# Substitutions in a nanobody against excinuclease ABC subunit C

Target, excinuclease ABC subunit C from Bacteroidota (possibly one domain): MPFYVYILRSPSLDRYYIGHTGDDLSQRLRKHNSNHKGFTGKVDDWTIVYTKMYPTKTAAYQAERQIKAWKSRKMIEQLIAGNKEI

Starting nanobody: EVQLVESGGGLVQPGGSLTLSCAASGFTGVAALDAWYRQAPGKKRELVAGILNEGVTYYDDSVKGRFTISRDNAKNSVYLQMNSLRAEDTAVYYCARPSRSPGNLGRRVWGQGTLVTVSS

Predicted complex (target, then binder):
């Protein structure tokens, strides 16, 4: 069963969200675009701009942690553009 | 100038099939993610299917087993094969991909849409 690290972008917020999932990506995106109390629920224009598949949840989680540890919008954008790998 | 152009929409009977095409031009580099969205009258635009750079596909539950997304990198084109069409599949279908342009990085580029009508 595949797992994913993913990055979402909201043009209205001009922000990125980084997560991982073993669920269907379309269902996960729908949850992020719902009006809920979490970080992503304030807008409904999130789209997936990056993803990578992993064979285990642990590997996908580690990839999420790696990206978040950069604390760098520039590095996130380089990853999305294909100029950087993880 | 980056552009996505959808084609292949039309009127079909329930149970019928259509193939949608999305031709991309003006993009540089390898597309990281291509997706199809649809918007039915009075509803928000919703994700239907996507295909990642490594070829992995994903589908909304409402279309699994009936729709197949594919990509031909040589033609810079993305396809949506729609089988066993139902009235609830009636919508304007859009293809989309994230921009790789420095000034628009991560912004969705959208096509103009192609109408699919499923009616007897």
């Amino acid at each position: 069963m595949p797992f994913y690290v993913y990055i979402l972008r909201s043009p209205s917020l001009d922000r990125y969200y980084i997560g991982h999932t073993g669920d269907d990506l379309s269902q996960r995106l729908r949850k992020h675009n719902s009006n809920h109390k979490g970080f992503t629920g304030k807008v409904d224009d999130w789209t997936i701009v990056y993803t990578k598949m992993y064979p285990t949840k642990t590997a996908a989680y580690q990839a999420e942690r790696q990206i978040k540890a950069w604390k760098s919008r520039k590095m996130i954008e380089q990853l999305i553009a294909g100029n950087k790998e993880i | 100038e980056v552009q996505l152009v959808e084609s292949g929409g039309g009127l079909v009977q329930p149970g019928g099939s259509l193939t949608l095409s999305c031709a991309a031009s003006g993009f540089t580099g390898v597309a990281a993610l291509d997706a199809w969205y649809r918007q039915a009258p009075g509803k928000k635009r919703e994700l239907v299917a996507g295909i990642l750079n490594e070829g992995v596909t994903y589908y909304d539950d409402s279309v699994k087993g009936r729709f197949t997304i594919s990509r031909d990198n040589a033609k810079n084109s993305v396809y949506l094969q729609m089988n066993s069409l139902r009235a609830e599949d009636t919508a304007v279908y859009y293809c989309a991909r994230p921009s790789r342009s420095p000034g628009n990085l991560g912004r969705r580029v959208w096509g103009q849409g192609t109408l699919v009508t499923v009616s007897s």

The target site spans strands, notably Thr47 to Met53, and helices around Leu25 and Ile80. The binder meets it with its framework and its three variable loops, CDR1 to CDR3. Numbering is sequential along each chain. The structures and binding effects, however plausible, are computed rather than measured.

## Leucine 105 to phenylalanine

Problem: Is this CDR3 variant a weaker or stronger partner than the start?

Solution: Weaker, the prediction says. Leu105 packs against target Glu77 and Ala81, whereas the Phe105 design cannot be placed reliably. The rigid ring may fit poorly against this helix.

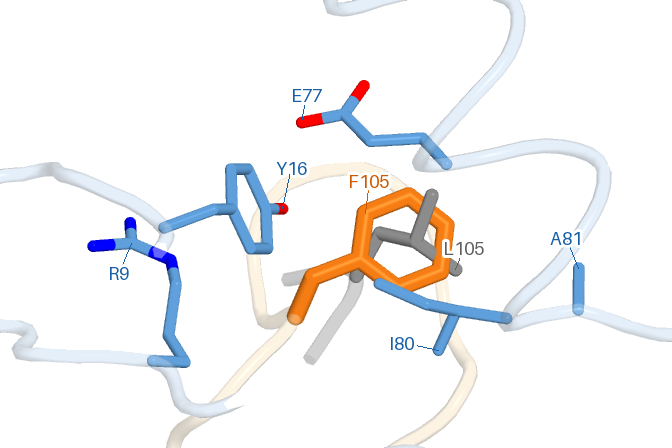
Leucine 105 (gray) to phenylalanine (orange), with target Glu77, Ile80 and Ala81 in blue. Throughout, dashed lines are the polar contacts of just the one model drawn; the text follows the consensus of the predictions, so the two can differ.

## Arginine 100 to glutamate

Problem: Does the Glu100 variant hold onto the target as well as the start?

Solution: No, it is predicted to hold less well. In CDR3, Arg100 hydrogen-bonds to the backbone of target Ala81. Glutamate cannot donate that bond, a possible cause, though its own placement is uncertain.

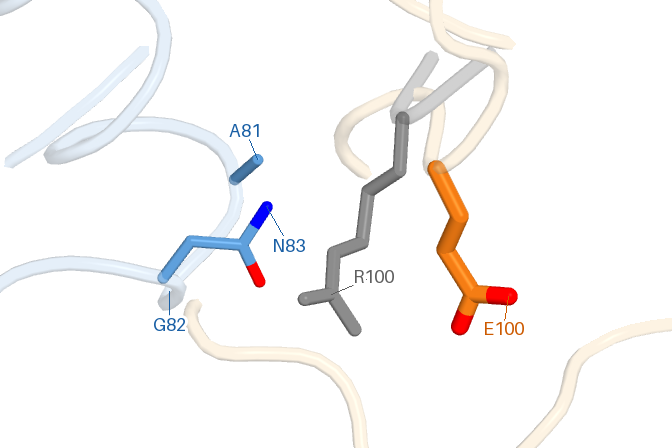
Arginine 100 to glutamate, beside target Ala81, Gly82 and Asn83.

## Leucine 105 to tryptophan, glycine 106 to methionine

Problem: Rate this CDR3 pair: helps, hurts, or neutral?

Solution: Hurts, by prediction. Originally Leu105 rests on target Glu77 and Ala81, and Gly106 grazes target Arg9 and Val49. Enlarging both leaves no dependable pose, perhaps through crowding.

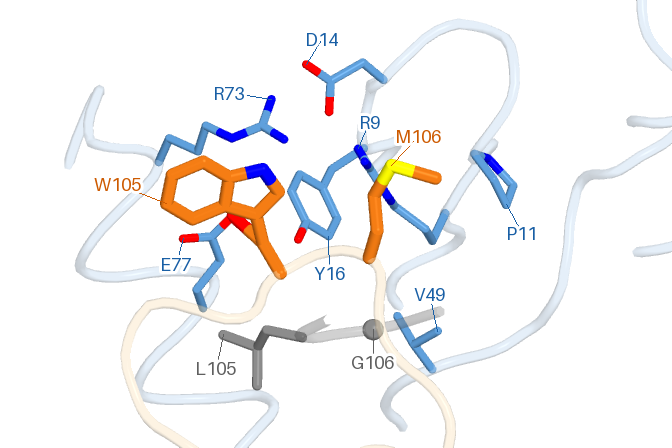
Leucine 105 to tryptophan and glycine 106 to methionine, near target Arg9, Val49 and Glu77.

## Leucine 105 to glutamate

Problem: How does Glu105 affect the bound state?

Solution: Its predicted stability is about the same. Glu105 retains leucine's packing on target Glu77 and Ala81 and hydrogen-bonds to target Gln78, so a flexible polar chain seems acceptable here. Elsewhere, added packing may be offset by binder Arg107 approaching the like-charged target Arg73. The start remains the best design so far.

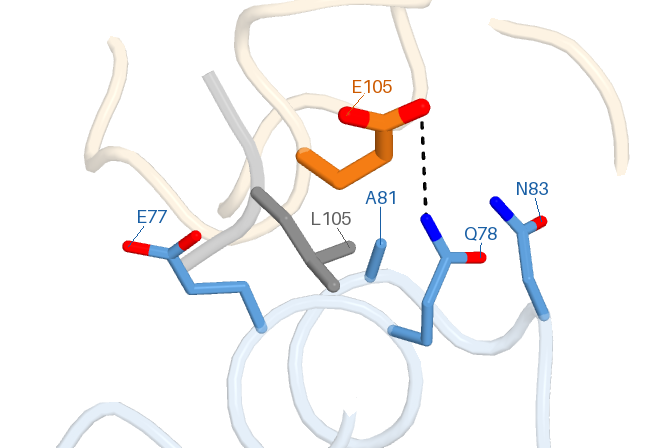
Leucine 105 to glutamate, the old binder overlaid on the new pose, with target Glu77, Gln78 and Ala81.

## Leucine 33 to isoleucine, leucine 105 to phenylalanine

Problem: Is the Ile33 and Phe105 variant a weaker or stronger partner?

Solution: Weaker, as modelled. Leu33, in CDR1, lies against target Ile48, and Leu105 against target Glu77 and Ala81; their replacements cannot be located with confidence. Phe105 also hurts alone, so Ile33 need not be responsible.

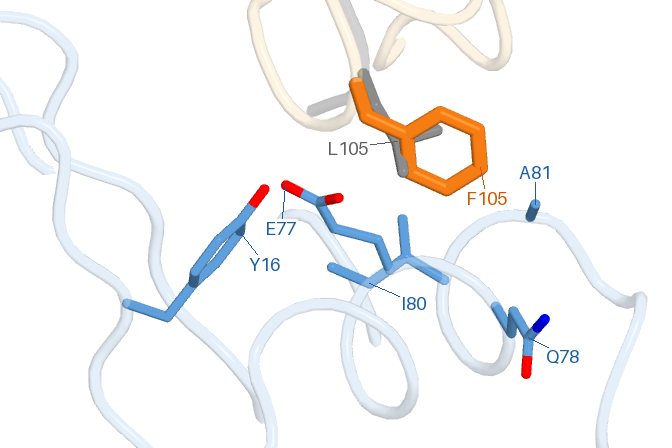
Leucine 105 to phenylalanine, among target Tyr16, Glu77 and Ala81.

## Leucine 33 to isoleucine, arginine 108 to methionine

Problem: Does the Ile33 and Met108 variant hold on as well as before?

Solution: Yes, and far better, by prediction. Ile33 only brushes target Ile48, where leucine packs. In CDR3, Met108 settles on target Val49, giving up arginine's packing on target Thr47 and hydrogen bond to the Ile48 backbone. This strand may prefer a nonpolar partner, but neither substitution is tested alone. Both carry forward.

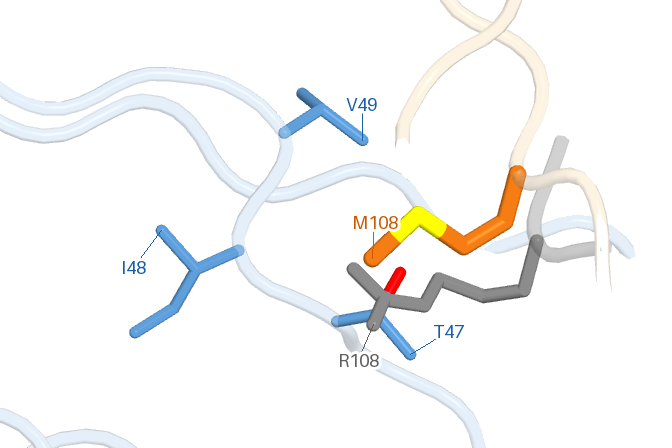
Arginine 108 to methionine, beside target Thr47, Ile48 and Val49.

## Glycine 106 to valine

Problem: Rate Val106 against the best design so far: helps, hurts, or neutral?

Solution: It hurts predicted binding. Where glycine makes only glancing contacts, Val106 packs against target Glu77 and Ile80 and forms a backbone hydrogen bond to target Arg9. However, binder Pro98, Arg100 and Arg107 lose contacts, suggesting that the loop depends on glycine's small size or flexibility.

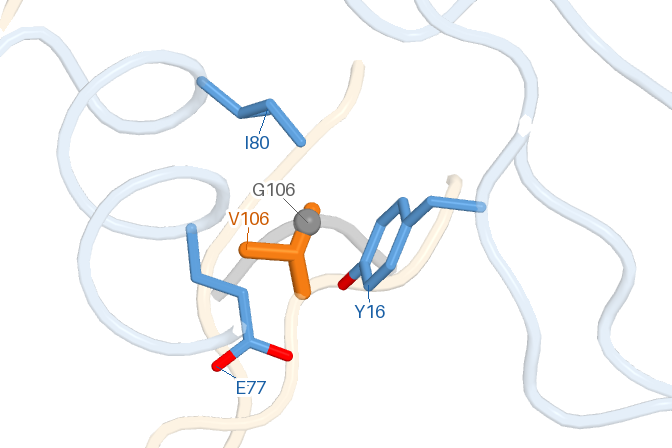
Glycine 106 to valine, with target Tyr16, Glu77 and Ile80.

## Tyrosine 58 to phenylalanine

Problem: How would you characterise this CDR2 substitution's impact on the bound state?

Solution: The modelled bound state is stabilised, and Phe58 is kept. Both rings lie on target Leu25, so the contacts do not explain the gain. Shedding the hydroxyl may avoid burying a polar group beside leucine.

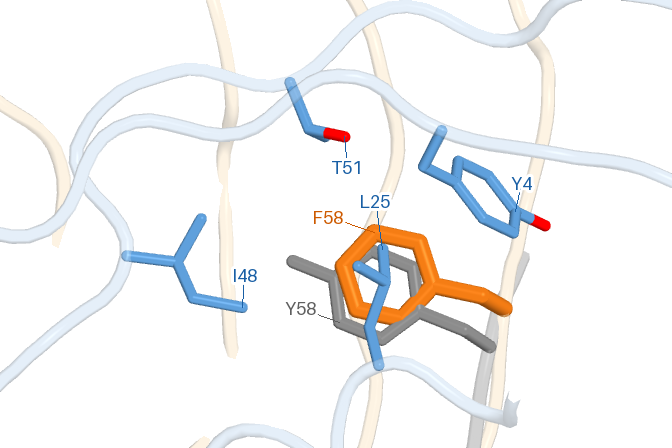
Tyrosine 58 to phenylalanine, near target Tyr4, Leu25 and Ile48.

## Glycine 106 to alanine, arginine 107 to serine

Problem: Is this CDR3 variant a weaker or stronger partner?

Solution: Far weaker, the prediction says. Ala106 firms up glycine's light contacts with target Tyr16 and Ile80, but binder Pro98 leaves Ile80. Ser107 loses arginine's packing on target Arg9. Removing their like-charge pairing apparently does not compensate, although either substitution could drive the decline.

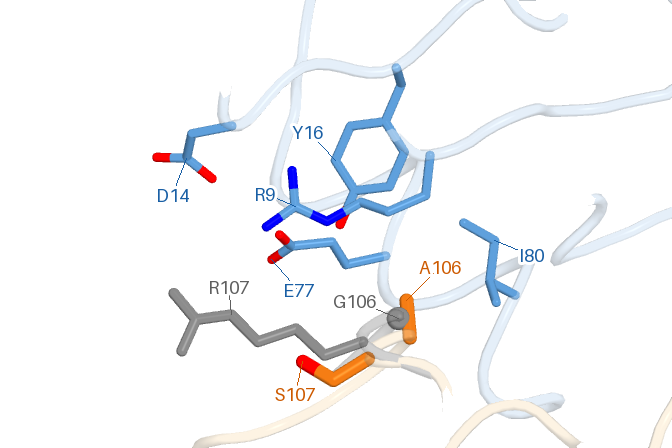
Glycine 106 to alanine and arginine 107 to serine, with target Arg9, Tyr16 and Ile80.

## Alanine 32 to tyrosine, tyrosine 59 to leucine

Problem: Does this CDR1 and CDR2 variant hold on as well as before?

Solution: No, it is expected to hold less well. Tyr32 trades alanine's contact with target Tyr50 for target Gly82, and binder Pro98 loses target Ile80. Position 59 skims target Asp24 and Ser26 either way. Bulk at 32 is a plausible but unisolated cause.

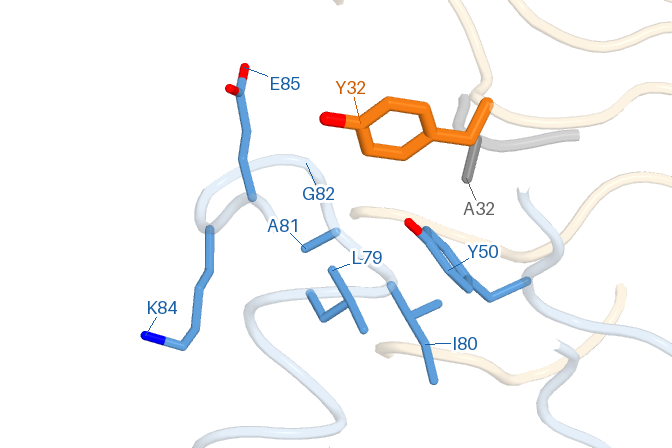
Alanine 32 to tyrosine, near target Tyr50, Ile80 and Gly82.

## Leucine 52 to phenylalanine, tyrosine 59 to leucine

Problem: Rate this CDR2 pair: helps, hurts, or neutral?

Solution: Hurts, as computed. Phe52 extends leucine's packing from target Thr51 to Tyr4, Lys52 and Met53 as well, while position 59 stays peripheral. These contacts leave the decline unexplained; Leu59, shared with the previous design, may contribute.

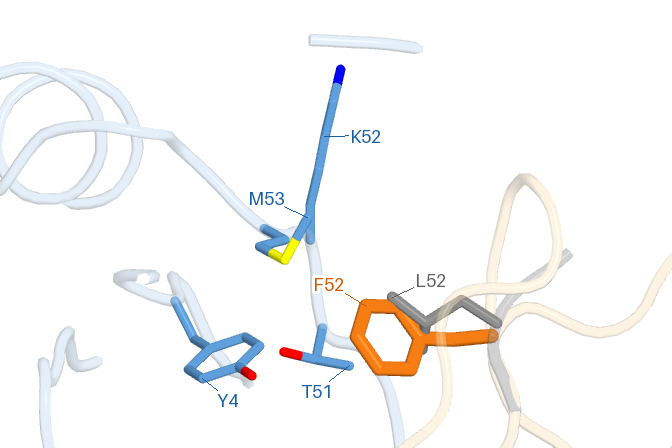
Leucine 52 to phenylalanine, with target Tyr4, Thr51, Lys52 and Met53.

## Phenylalanine 58 to isoleucine

Problem: What does Ile58 do to the bound state?

Solution: The predicted bound state is greatly destabilised. Ile58 keeps target Leu25 and adds Ser26, but binder Tyr37 loses target Thr47 and Ile48, and binder Val56 loses target Met53. The ring may help seat the wider interface.

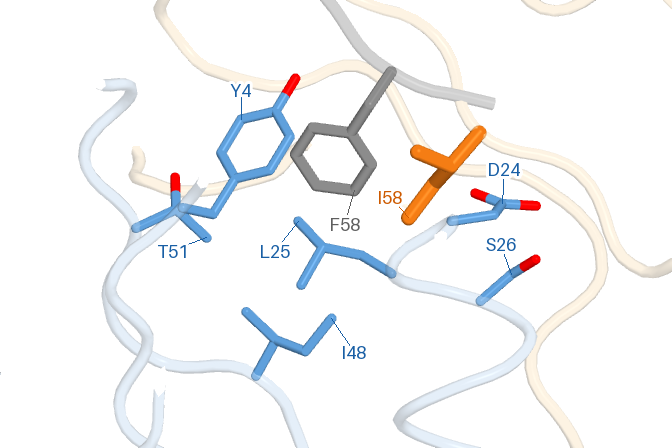
Phenylalanine 58 to isoleucine, beside target Leu25, Ser26 and Ile48.

## Valine 56 to leucine, methionine 108 to valine

Problem: Is the Leu56 and Val108 variant a weaker or stronger partner?

Solution: Weaker, by prediction. Leu56, in CDR2, preserves contact with target Met53, but Val108 scarcely reaches target Thr47 and Val49, which methionine covers. Valine may be too short, though Leu56 could also matter.

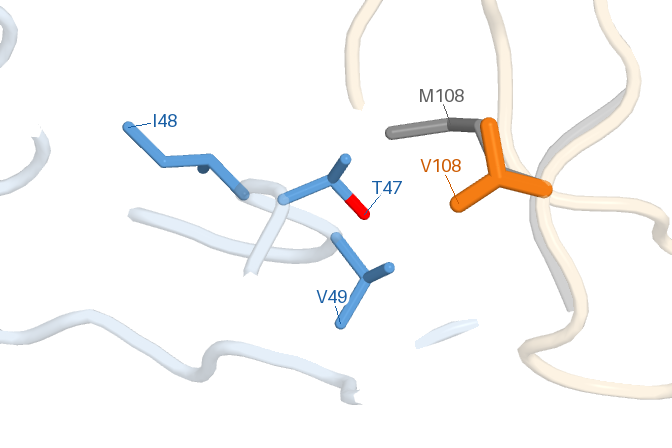
Methionine 108 to valine, facing target Thr47, Ile48 and Val49.

## Phenylalanine 58 to valine

Problem: Does the Val58 variant hold on as well as before?

Solution: No, its predicted hold is far weaker. Valine still meets target Leu25, so that contact alone explains little. Like isoleucine, it probably cannot replace a broad, flat ring.

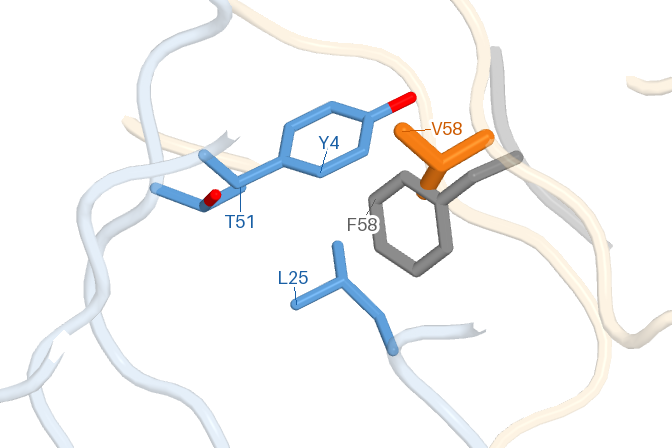
Phenylalanine 58 to valine, near target Tyr4, Leu25 and Thr51.

## Asparagine 53 to arginine, methionine 108 to leucine

Problem: Rate Arg53 with Leu108: helps, hurts, or neutral?

Solution: Helps, as modelled, and both are kept. Position 53, in CDR2, has no lasting target contact before or after, and Leu108 retains methionine's packing on target Thr47 and Val49. Binder Ile33 and Leu52 gain packing while Asp60 and Pro98 lose some. The interface may settle more snugly, but neither substitution earns sole credit.

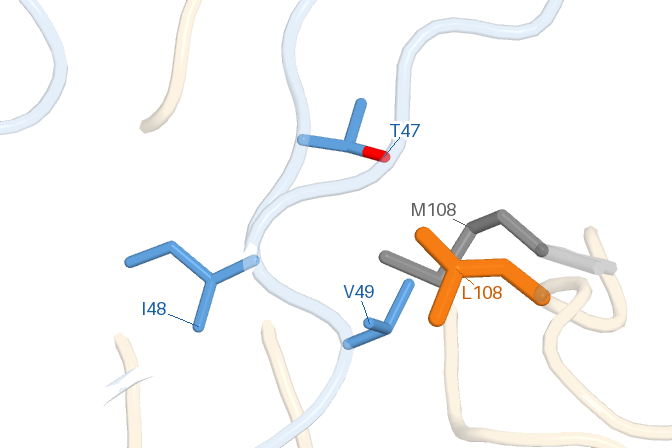
Methionine 108 to leucine, facing target Thr47, Ile48 and Val49.

## Proline 98 to isoleucine, leucine 105 to threonine

Problem: How does this CDR3 pair affect the bound state?

Solution: The computed bound state is strongly destabilised. Ile98 contacts target Val49 instead of Ile80. Thr105 keeps target Glu77 and adds a backbone hydrogen bond to target Tyr16, but binder Ala32, Ile33 and Tyr37 each lose an interaction. Proline may brace the loop, though its effect is not isolated.

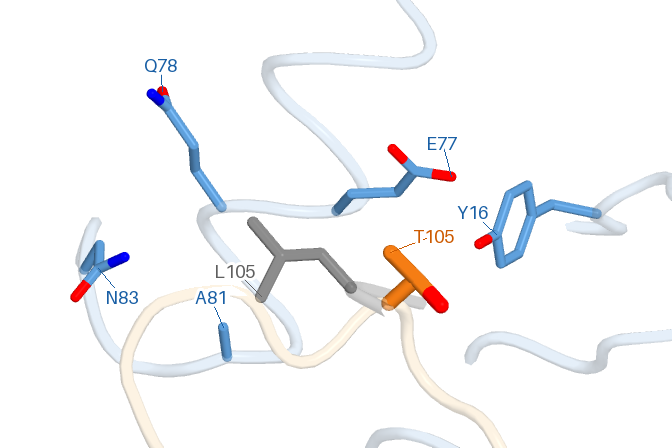
Leucine 105 to threonine, with target Tyr16, Glu77 and Ala81.

## What this target wants

The best design overall combines leucine 33 to isoleucine, asparagine 53 to arginine, tyrosine 58 to phenylalanine and arginine 108 to leucine. It is predicted to bind far better than the start, with a confidently modelled interface.

Final nanobody: EVQLVESGGGLVQPGGSLTLSCAASGFTGVAAIDAWYRQAPGKKRELVAGILREGVTFYDDSVKGRFTISRDNAKNSVYLQMNSLRAEDTAVYYCARPSRSPGNLGRLVWGQGTLVTVSS

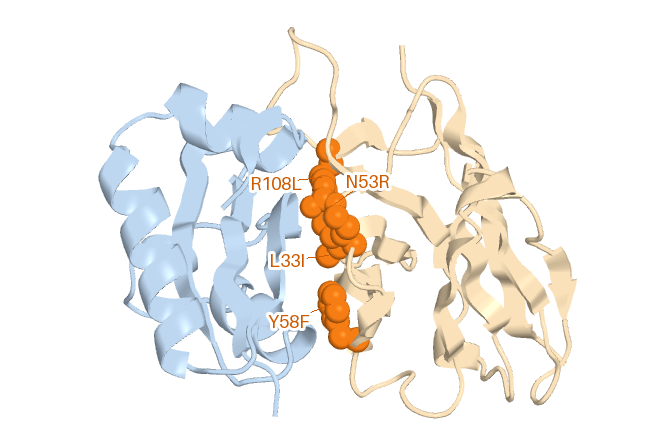
The final complex, target pale blue and binder pale orange, with substituted side chains as orange spheres.

The predictions favor a nonpolar centre: binder Phe58 against target Leu25, Ile33 against target Ile48 and Thr51, and leucine or methionine at 108 against target Thr47 and Val49. Around it, binder Glu46 and Asp60 form salt bridges with target Arg30, and binder Lys64 with target Asp24, though these go untested.

In CDR3, the predictions favor keeping Arg100 and Gly106, with leucine or glutamate at 105; support for Pro98 and Arg107 comes only from paired substitutions. They disfavor isoleucine or valine at 58, aromatic bulk at 105, larger residues at 106 and, less certainly, a short side chain at 108.